Biochemist: The target is a bacterial GTA-gp10 family protein: MANPARGEVALAVADTEYTLKFSTNAICELEDRLDKGLNLIVANMERLTTVRALLWAGLRAKHPDVTITQAGEIIDRIGMAQATEVIGKALTAAFPPNEADAKNG

The starting design is a 73-residue minibinder: SLPPGSSRAERMKELHRGIAIIELRPRLGKVLKDSGDEELFRETVRKIKEIFEKSDDLSESEEKASRLIKALQ

The two are predicted to dock like this:
């Protein structure tokens, strides 16, 4: 089960519960894969390719077996709105605006 | 991203701009769905990015971006 104190965000897809967490290693893998810094990656959020890559990276810490193709299938099932919502929540948890992250928004 | 050792405040500010724009994505998607106009969607995204680039005040940028989106609805 996802623990917000650890920067984790739950995502339920049918009978499967995923946990998103942007760990340091997941972010490094994402940056290496796209050959771009994280700030540039999130700036291209209008592109489906970017959203799929971000979802995939968010799943890395707890679901290392999920492929980039399976991340796309998850987006097909939940839609772009929910996908970007959970990505945004997980990114905010990993990079809070200040030390009291739960109250910034 | 900026190199390690550059201003931490600058890196965090840039990242939070991106996160704020991600959180507007559902409303931007609604604009595209309602209008059916991909050019309008792309131009609106461009204008929002410009709003966030011109200001260090995240709250001000979010408010301006929200007003822009509302004007299209």
């Amino acid at each position: 089960m996802a623990n917000p104190a650890r920067g984790e965000v739950a995502l339920a897809v049918a009978d499967t519960e995923y946990t998103l967490k942007f760990s340091t290693n997941a972010i490094c893998e994402l940056e290496d894969r796209l050959d771009k810094g994280l700030n540039l990656i999130v700036a291209n959020m209008e592109r489906l390719t970017t959203v799929r890559a971000l979802l995939w990276a968010g799943l890395r810490a707890k679901h290392p077996d999920v492929t980039i193709t399976q991340a796309g299938e998850i987006i097909d099932r939940i839609g772009m709105a929910q996908a970007t919502e959970v990505i945004g929540k997980a990114l905010t948890a990993a990079f809070p605006p200040n030390e009291a992250d739960a109250k910034n928004g | 991203s900026l190199p390690p050792g550059s201003s931490r405040a600058e890196r965090m500010k840039e990242l939070h701009r991106g996160i704020a724009i991600i959180e507007l994505r559902p409303r931007l998607g609604k604009v595209l769905k309602d209008s059916g106009d991909e050019e309008l969607f792309r131009e609106t995204v461009r204008k929002i990015k410009e709003i966030f680039e011109k200001s260090d005040d995240l709250s001000e940028s979010e408010e301006k971006a929200s007003r822009l989106i509302k004007a299209l609805q």

Where do they meet?

Structural biologist: The binder's first helix lies across the target's helical residues Leu38, Asn39, Val42, Ala81, Thr84, Leu91 and Thr92. It also reaches two target loops, one carrying Met45 and Glu46, the other Phe95, Pro96 and Pro97. The binder's second helix meets the target's Ala43 and Glu46. Every structure and binding effect here is computed, not measured.

Biochemist: What does the binder mutation Met12Trp do?

Structural biologist: Computed binding goes down, so the starting design remains the baseline. Met12 rests against the target's Phe95, and with tryptophan the binder cannot be placed reliably. A rigid double ring may not fit where flexible methionine does.

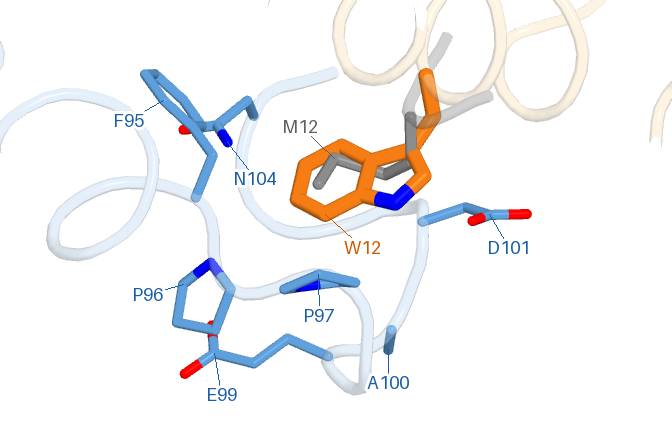
Met12Trp near the target's Phe95, Pro96 and Pro97, with the old side chain gray, the new one orange and target residues blue. Here and below, any dashes link polar atoms that lie close in one sampled model; a bond that most other predictions lack is treated as absent in the text.

Biochemist: And Val45Thr/Lys49Val, in the second helix?

Structural biologist: Predicted binding is far weaker. Val45 leans on the target's Glu46, while Lys49 forms a salt bridge with it and hydrogen-bonds to the Ala43 backbone. Valine can form neither bond, a plausible cause, but the mutations come together and the new pose is uncertain.

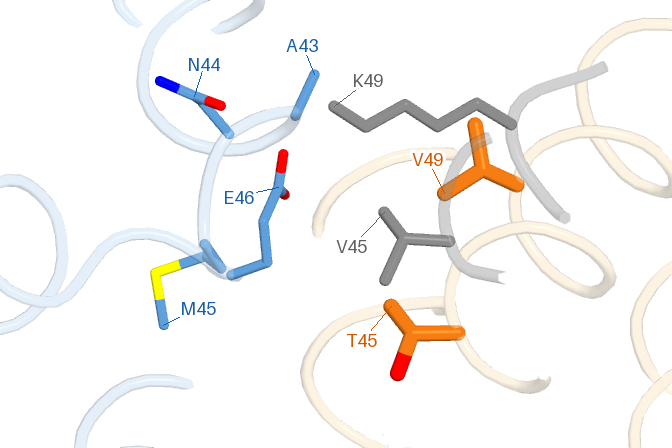
Val45Thr/Lys49Val beside the target's Ala43 and Glu46.

Biochemist: How does Arg25His fare?

Structural biologist: It scores about level with the baseline, which stays. Arg25 hydrogen-bonds to the backbone of the target's Met45 and touches Thr84. Histidine lies against both without that bond, so the bond seems dispensable.

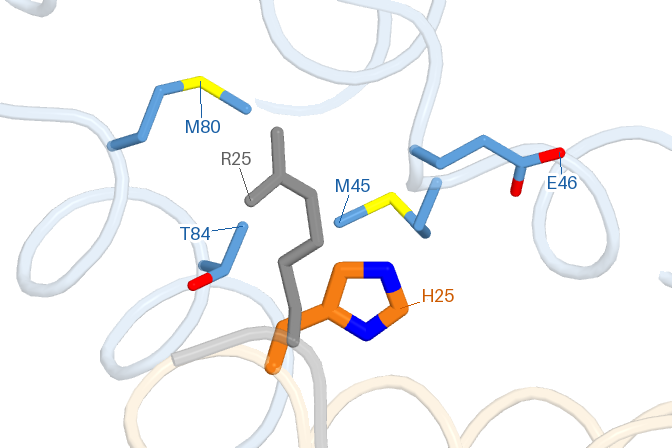
Arg25His with the target's Met45 and Thr84.

Biochemist: What about His16Asn?

Structural biologist: The modelled interaction gets much weaker. His16 hydrogen-bonds to the backbone of the target's Phe95 and Pro96 and sits against Pro97. Asparagine may be too short to reach, though there is no dependable structure to check.

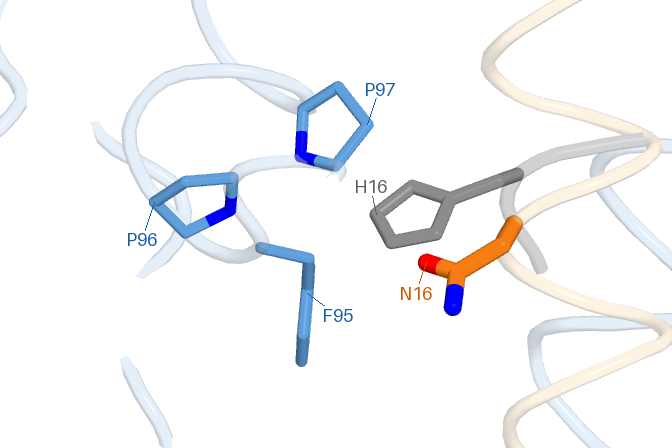
His16Asn at the target's Phe95, Pro96 and Pro97.

Biochemist: And His16Gln/Ala20Arg?

Structural biologist: Computed binding goes up, and this becomes the baseline. Glutamine, one carbon longer than asparagine, keeps both backbone hydrogen bonds, supporting the idea that reach matters. Arg20 grazes the target's Pro97, where alanine had no steady contact. Either mutation could supply the gain.

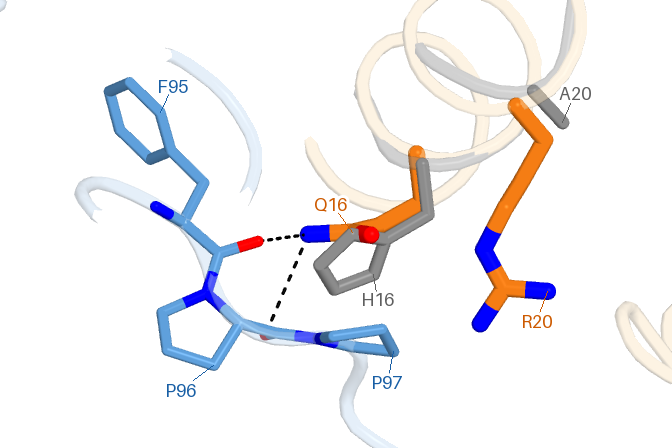
His16Gln/Ala20Arg facing the target's Phe95, Pro96 and Pro97.

Biochemist: What happens with Ser1Val/Leu15Tyr?

Structural biologist: It scores far below the baseline. Ser1 only brushes the target's Leu40, whereas Leu15 nestles among Leu38, Asn39, Val42 and Phe95. I suspect tyrosine is too large and polar for that mostly hydrophobic patch, but it is not tested alone and the binder's placement is unclear.

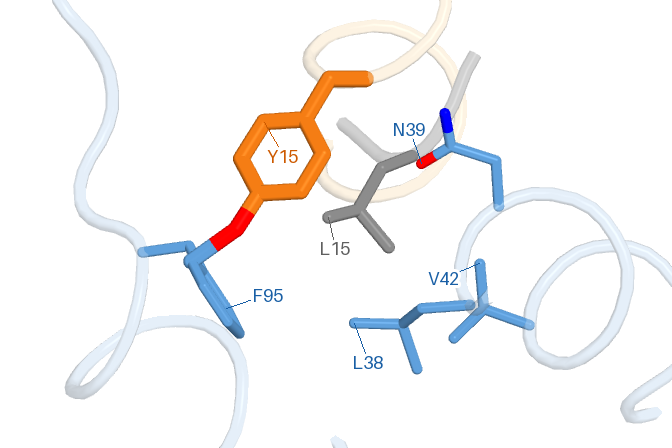
Leu15Tyr among the target's Leu38, Asn39, Val42 and Phe95.

Biochemist: Does Arg20Leu change anything?

Structural biologist: It is predicted to bind more weakly, with no trustworthy pose. Arginine's glancing contact with the target's Pro97 hardly explains that. Perhaps this largely exposed position prefers a polar side chain.

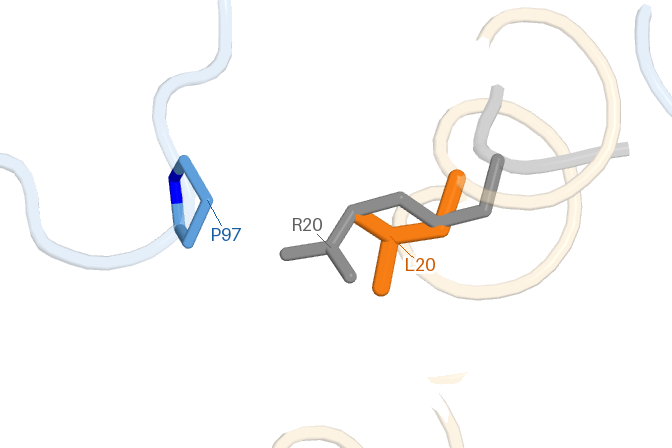
Arg20Leu near the target's Pro97.

Biochemist: What comes of Gly18Phe/Arg25Trp?

Structural biologist: Predicted binding is weaker. Gly18 scarcely reaches the target's Val42, but phenylalanine presses on Asn39, Val42 and Ala43. Trp25 touches Met45 and Thr84 without arginine's hydrogen bond. The binder shifts, gaining contacts with Met80, Ala81 and Leu91, while its Met12 leaves Phe95 and its Leu15 leaves Leu38 and Asn39. The added bulk probably levers the helix out of place.

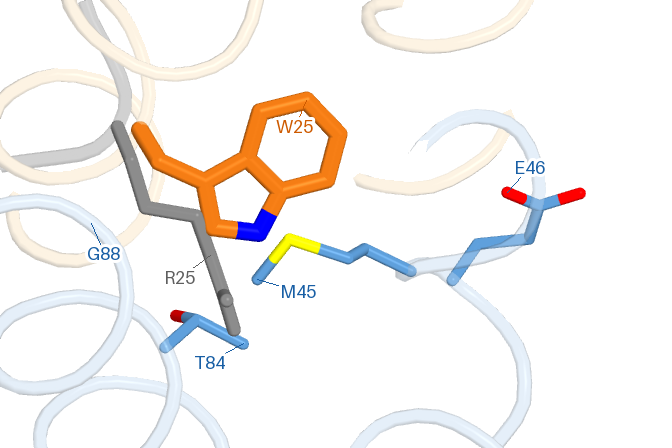
Arg25Trp by the target's Met45 and Thr84, with the old binder laid onto the new pose.

Biochemist: And Arg11Asn?

Structural biologist: Computed binding goes down. The long Arg11 side chain lies against the target's Asn39, and the shorter asparagine only skims it, which may account for the loss.

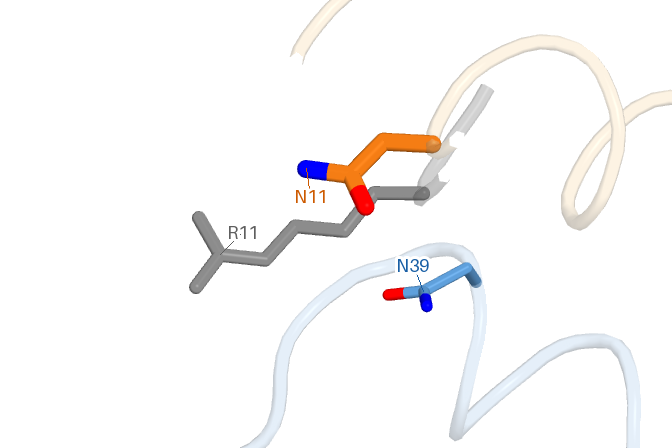
Arg11Asn next to the target's Asn39.

Biochemist: Where does Glu14Phe/Gln16Tyr land?

Structural biologist: It scores below the baseline. Phe14 touches the target's Asn39 and Leu40 but cannot make glutamate's hydrogen bond to Asn39. Tyr16 keeps the backbone bonds and adds contact with Phe95, Pro96 and Pro97. The lost bond may outweigh the extra packing, though either mutation could be responsible.

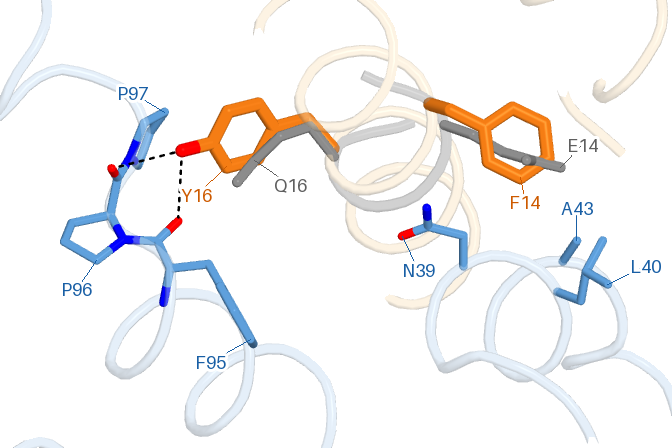
Glu14Phe/Gln16Tyr with the target's Asn39, Leu40, Phe95, Pro96 and Pro97.

Biochemist: What does Gly29Arg do?

Structural biologist: The modelled interaction gets much stronger, giving a new baseline. Glycine has no steady contact, and arginine just reaches the target's Ala81. The binder's Arg25 gains contact with Met45, while its Ile22 loses Thr84. That is too little to explain so large an effect. Replacing flexible glycine may also steady the helix.

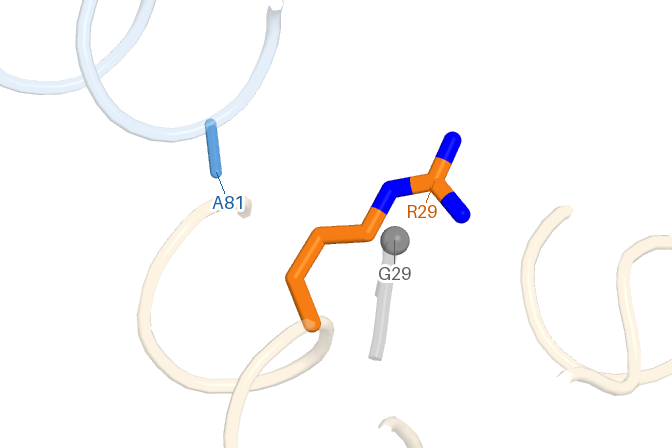
Gly29Arg near the target's Ala81.

Biochemist: How about Glu14Gln/Arg25Phe?

Structural biologist: Predicted binding is essentially unchanged, so neither mutation is kept. Gln14 still hydrogen-bonds to the target's Asn39. Phe25 gives up the salt bridge Arg25 makes with Glu46 in this baseline, and lies against Met45, Glu46 and Thr84. Neither charge looks essential, unless opposing effects cancel.

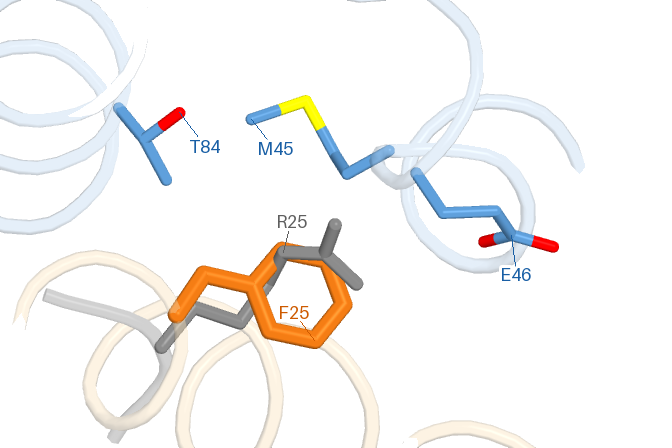
Arg25Phe against the target's Met45, Glu46 and Thr84.

Biochemist: And Arg25Trp by itself?

Structural biologist: It is predicted to bind more weakly. Tryptophan keeps contact with the target's Met45 and Thr84 and loses the Glu46 salt bridge. Since phenylalanine loses that too with no net cost in its pair, size is the likelier problem.

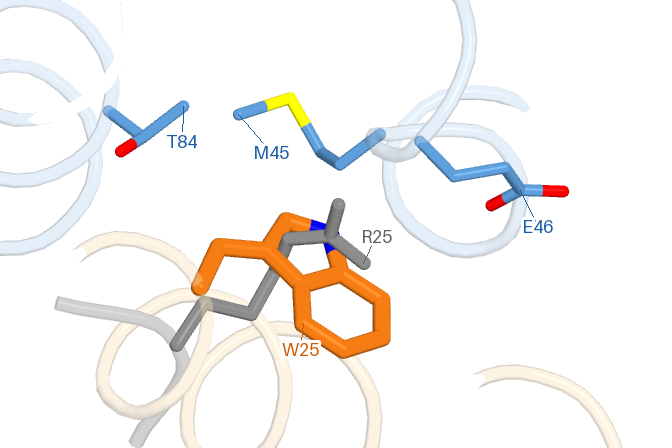
Arg25Trp beside the target's Met45, Glu46 and Thr84.

Biochemist: What is the outcome of Pro26Ala?

Structural biologist: Computed binding goes up, and the mutation joins the baseline. Alanine touches the target's Thr84 and Glu85 just as proline does, so the changes lie elsewhere. The binder's Lys30 gains a salt bridge with Glu85, Arg29 settles onto Ala81 and the Arg11 backbone hydrogen-bonds to Asn39, although Arg25 leaves Thr84. Proline interrupts a helix's hydrogen bonding, so alanine plausibly lets this one sit better.

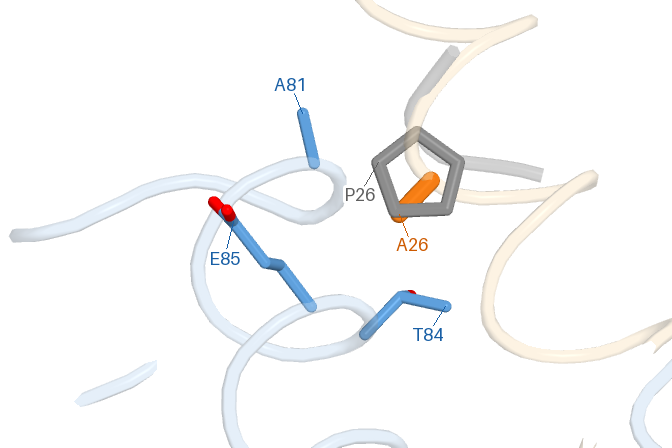
Pro26Ala with the target's Ala81, Thr84 and Glu85.

Biochemist: And Glu14Asp/Arg25Ile?

Structural biologist: Predicted binding is stronger, and both mutations are carried forward. Asp14 hydrogen-bonds to the target's Asn39, which Glu14 only grazes in the preceding baseline. Ile25 keeps the Met45 contact but drops arginine's backbone bond and Glu46 salt bridge. The binder's Arg29 now hydrogen-bonds to the Met45 and Glu46 backbone, perhaps using room that Arg25 vacates. This round cannot divide the credit.

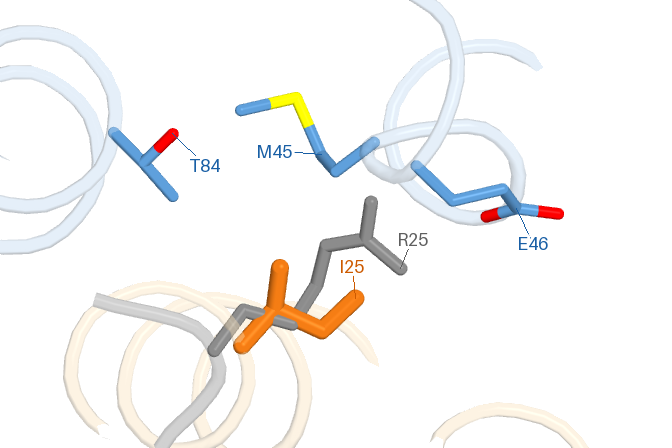
Arg25Ile near the target's Met45, Glu46 and Thr84.

Biochemist: What does Leu15Phe/Arg29Phe give?

Structural biologist: The modelled interaction gets far weaker. Phe29 still touches the target's Met80, Ala81 and Thr84 but cannot replace arginine's hydrogen bonds to Thr84 and the Met45 and Glu46 backbone. Phe15 keeps leucine's partners and adds Asn39, while the binder's Arg11 loses its backbone bond there. Lost hydrogen bonds, crowding at position 15, or both could be to blame.

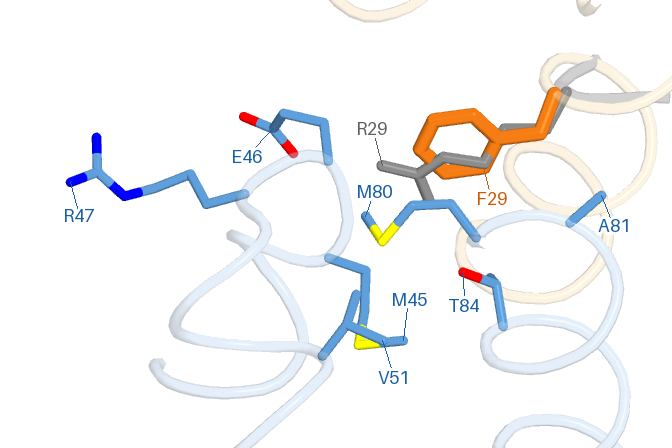
Arg29Phe among the target's Met45, Glu46, Met80, Ala81 and Thr84.

Biochemist: What about Asp14Glu/Ser59Lys?

Structural biologist: Computed binding holds steady, and the baseline stands. Glu14 touches the target's Asn39 without aspartate's hydrogen bond. In the binder's third helix, Lys59 bonds to the backbone of the target's terminal Gly105, where serine has no steady contact. The effects may be small or may cancel.

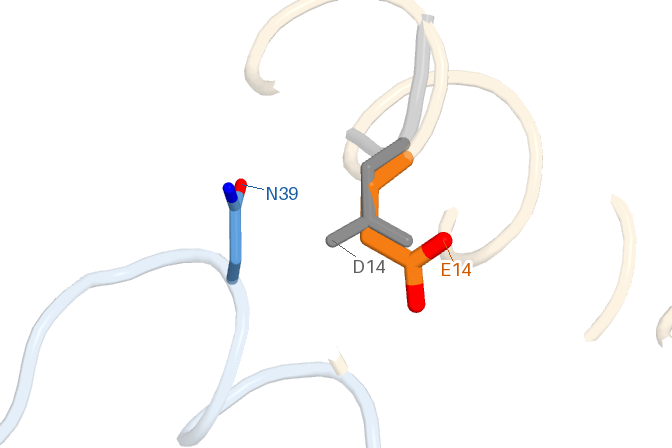
Asp14Glu beside the target's Asn39.

Biochemist: And Ile22Thr?

Structural biologist: It scores about the same as the baseline and is not kept. Ile22 touches the target's Val42 and Met45, and threonine retains only Met45. The binder's Leu15 gains contact with Asn39 as Arg11 loses its backbone bond there. A smaller, more polar branched residue seems tolerated.

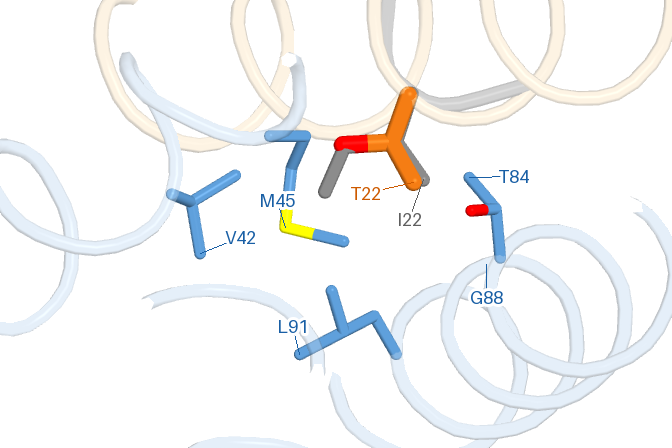
Ile22Thr with the target's Val42 and Met45.

Biochemist: What does Ser59Lys do alone?

Structural biologist: Predicted binding hardly moves. Lysine rests against the target's Gly105, probably too mobile a chain end to offer much, and the binder's Ser1 loses Leu40. This suggests Asp14Glu is also nearly neutral, which points indirectly to Arg25Ile as the main contributor in Glu14Asp/Arg25Ile.

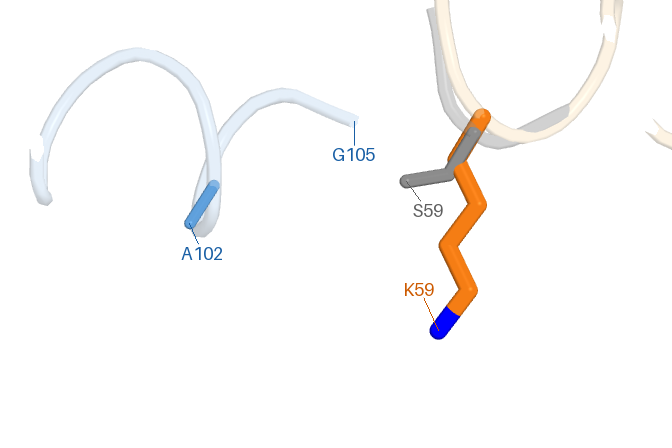
Ser59Lys near the target's Ala102 and Gly105.

Biochemist: Which design comes out best overall?

Structural biologist: The one carrying Glu14Asp/His16Gln/Ala20Arg/Arg25Ile/Pro26Ala/Gly29Arg. It is predicted to bind far more tightly than the start, with a confidently modelled interface.

Its sequence is: SLPPGSSRAERMKDLQRGIRIIELIARLRKVLKDSGDEELFRETVRKIKEIFEKSDDLSESEEKASRLIKALQ

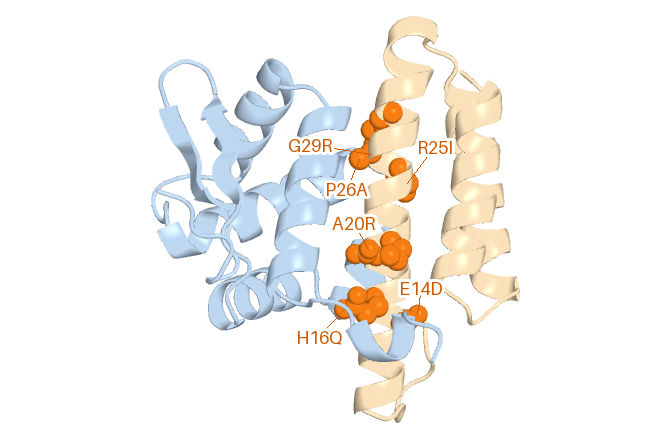
The whole final complex, with the target pale blue, the binder pale orange and side chains that differ from the start as orange spheres.

Biochemist: So what does this target want from a binder?

Structural biologist: The predictions favor a helix with moderately sized hydrophobic side chains along the site. Met12 and Leu15 cover the target's Phe95, Leu38 and Val42, Ile19 meets Leu91 and Thr92, and Ile22 and Ile25 meet Met45, though threonine also serves at 22.

Around these, they favor polar groups with the right reach. That means glutamine or histidine at 16 for the target's Phe95 loop backbone, with Arg20 nearby, and Arg11 plus a polar residue at 14 for Asn39. Arg29 bonds to Thr84 and the Met45 and Glu46 backbone, while Lys30 and Lys49 pair with Glu85 and Glu46. At 26 and 29, the predictions prefer helix-friendly residues to proline and glycine.

They disfavor tryptophan at 12 or 25, asparagine at 11 or 16, and leucine at 20. Aromatic rings at 14, 15, 18 or 29 and removal of Lys49 also look risky, although that evidence comes only from paired mutations.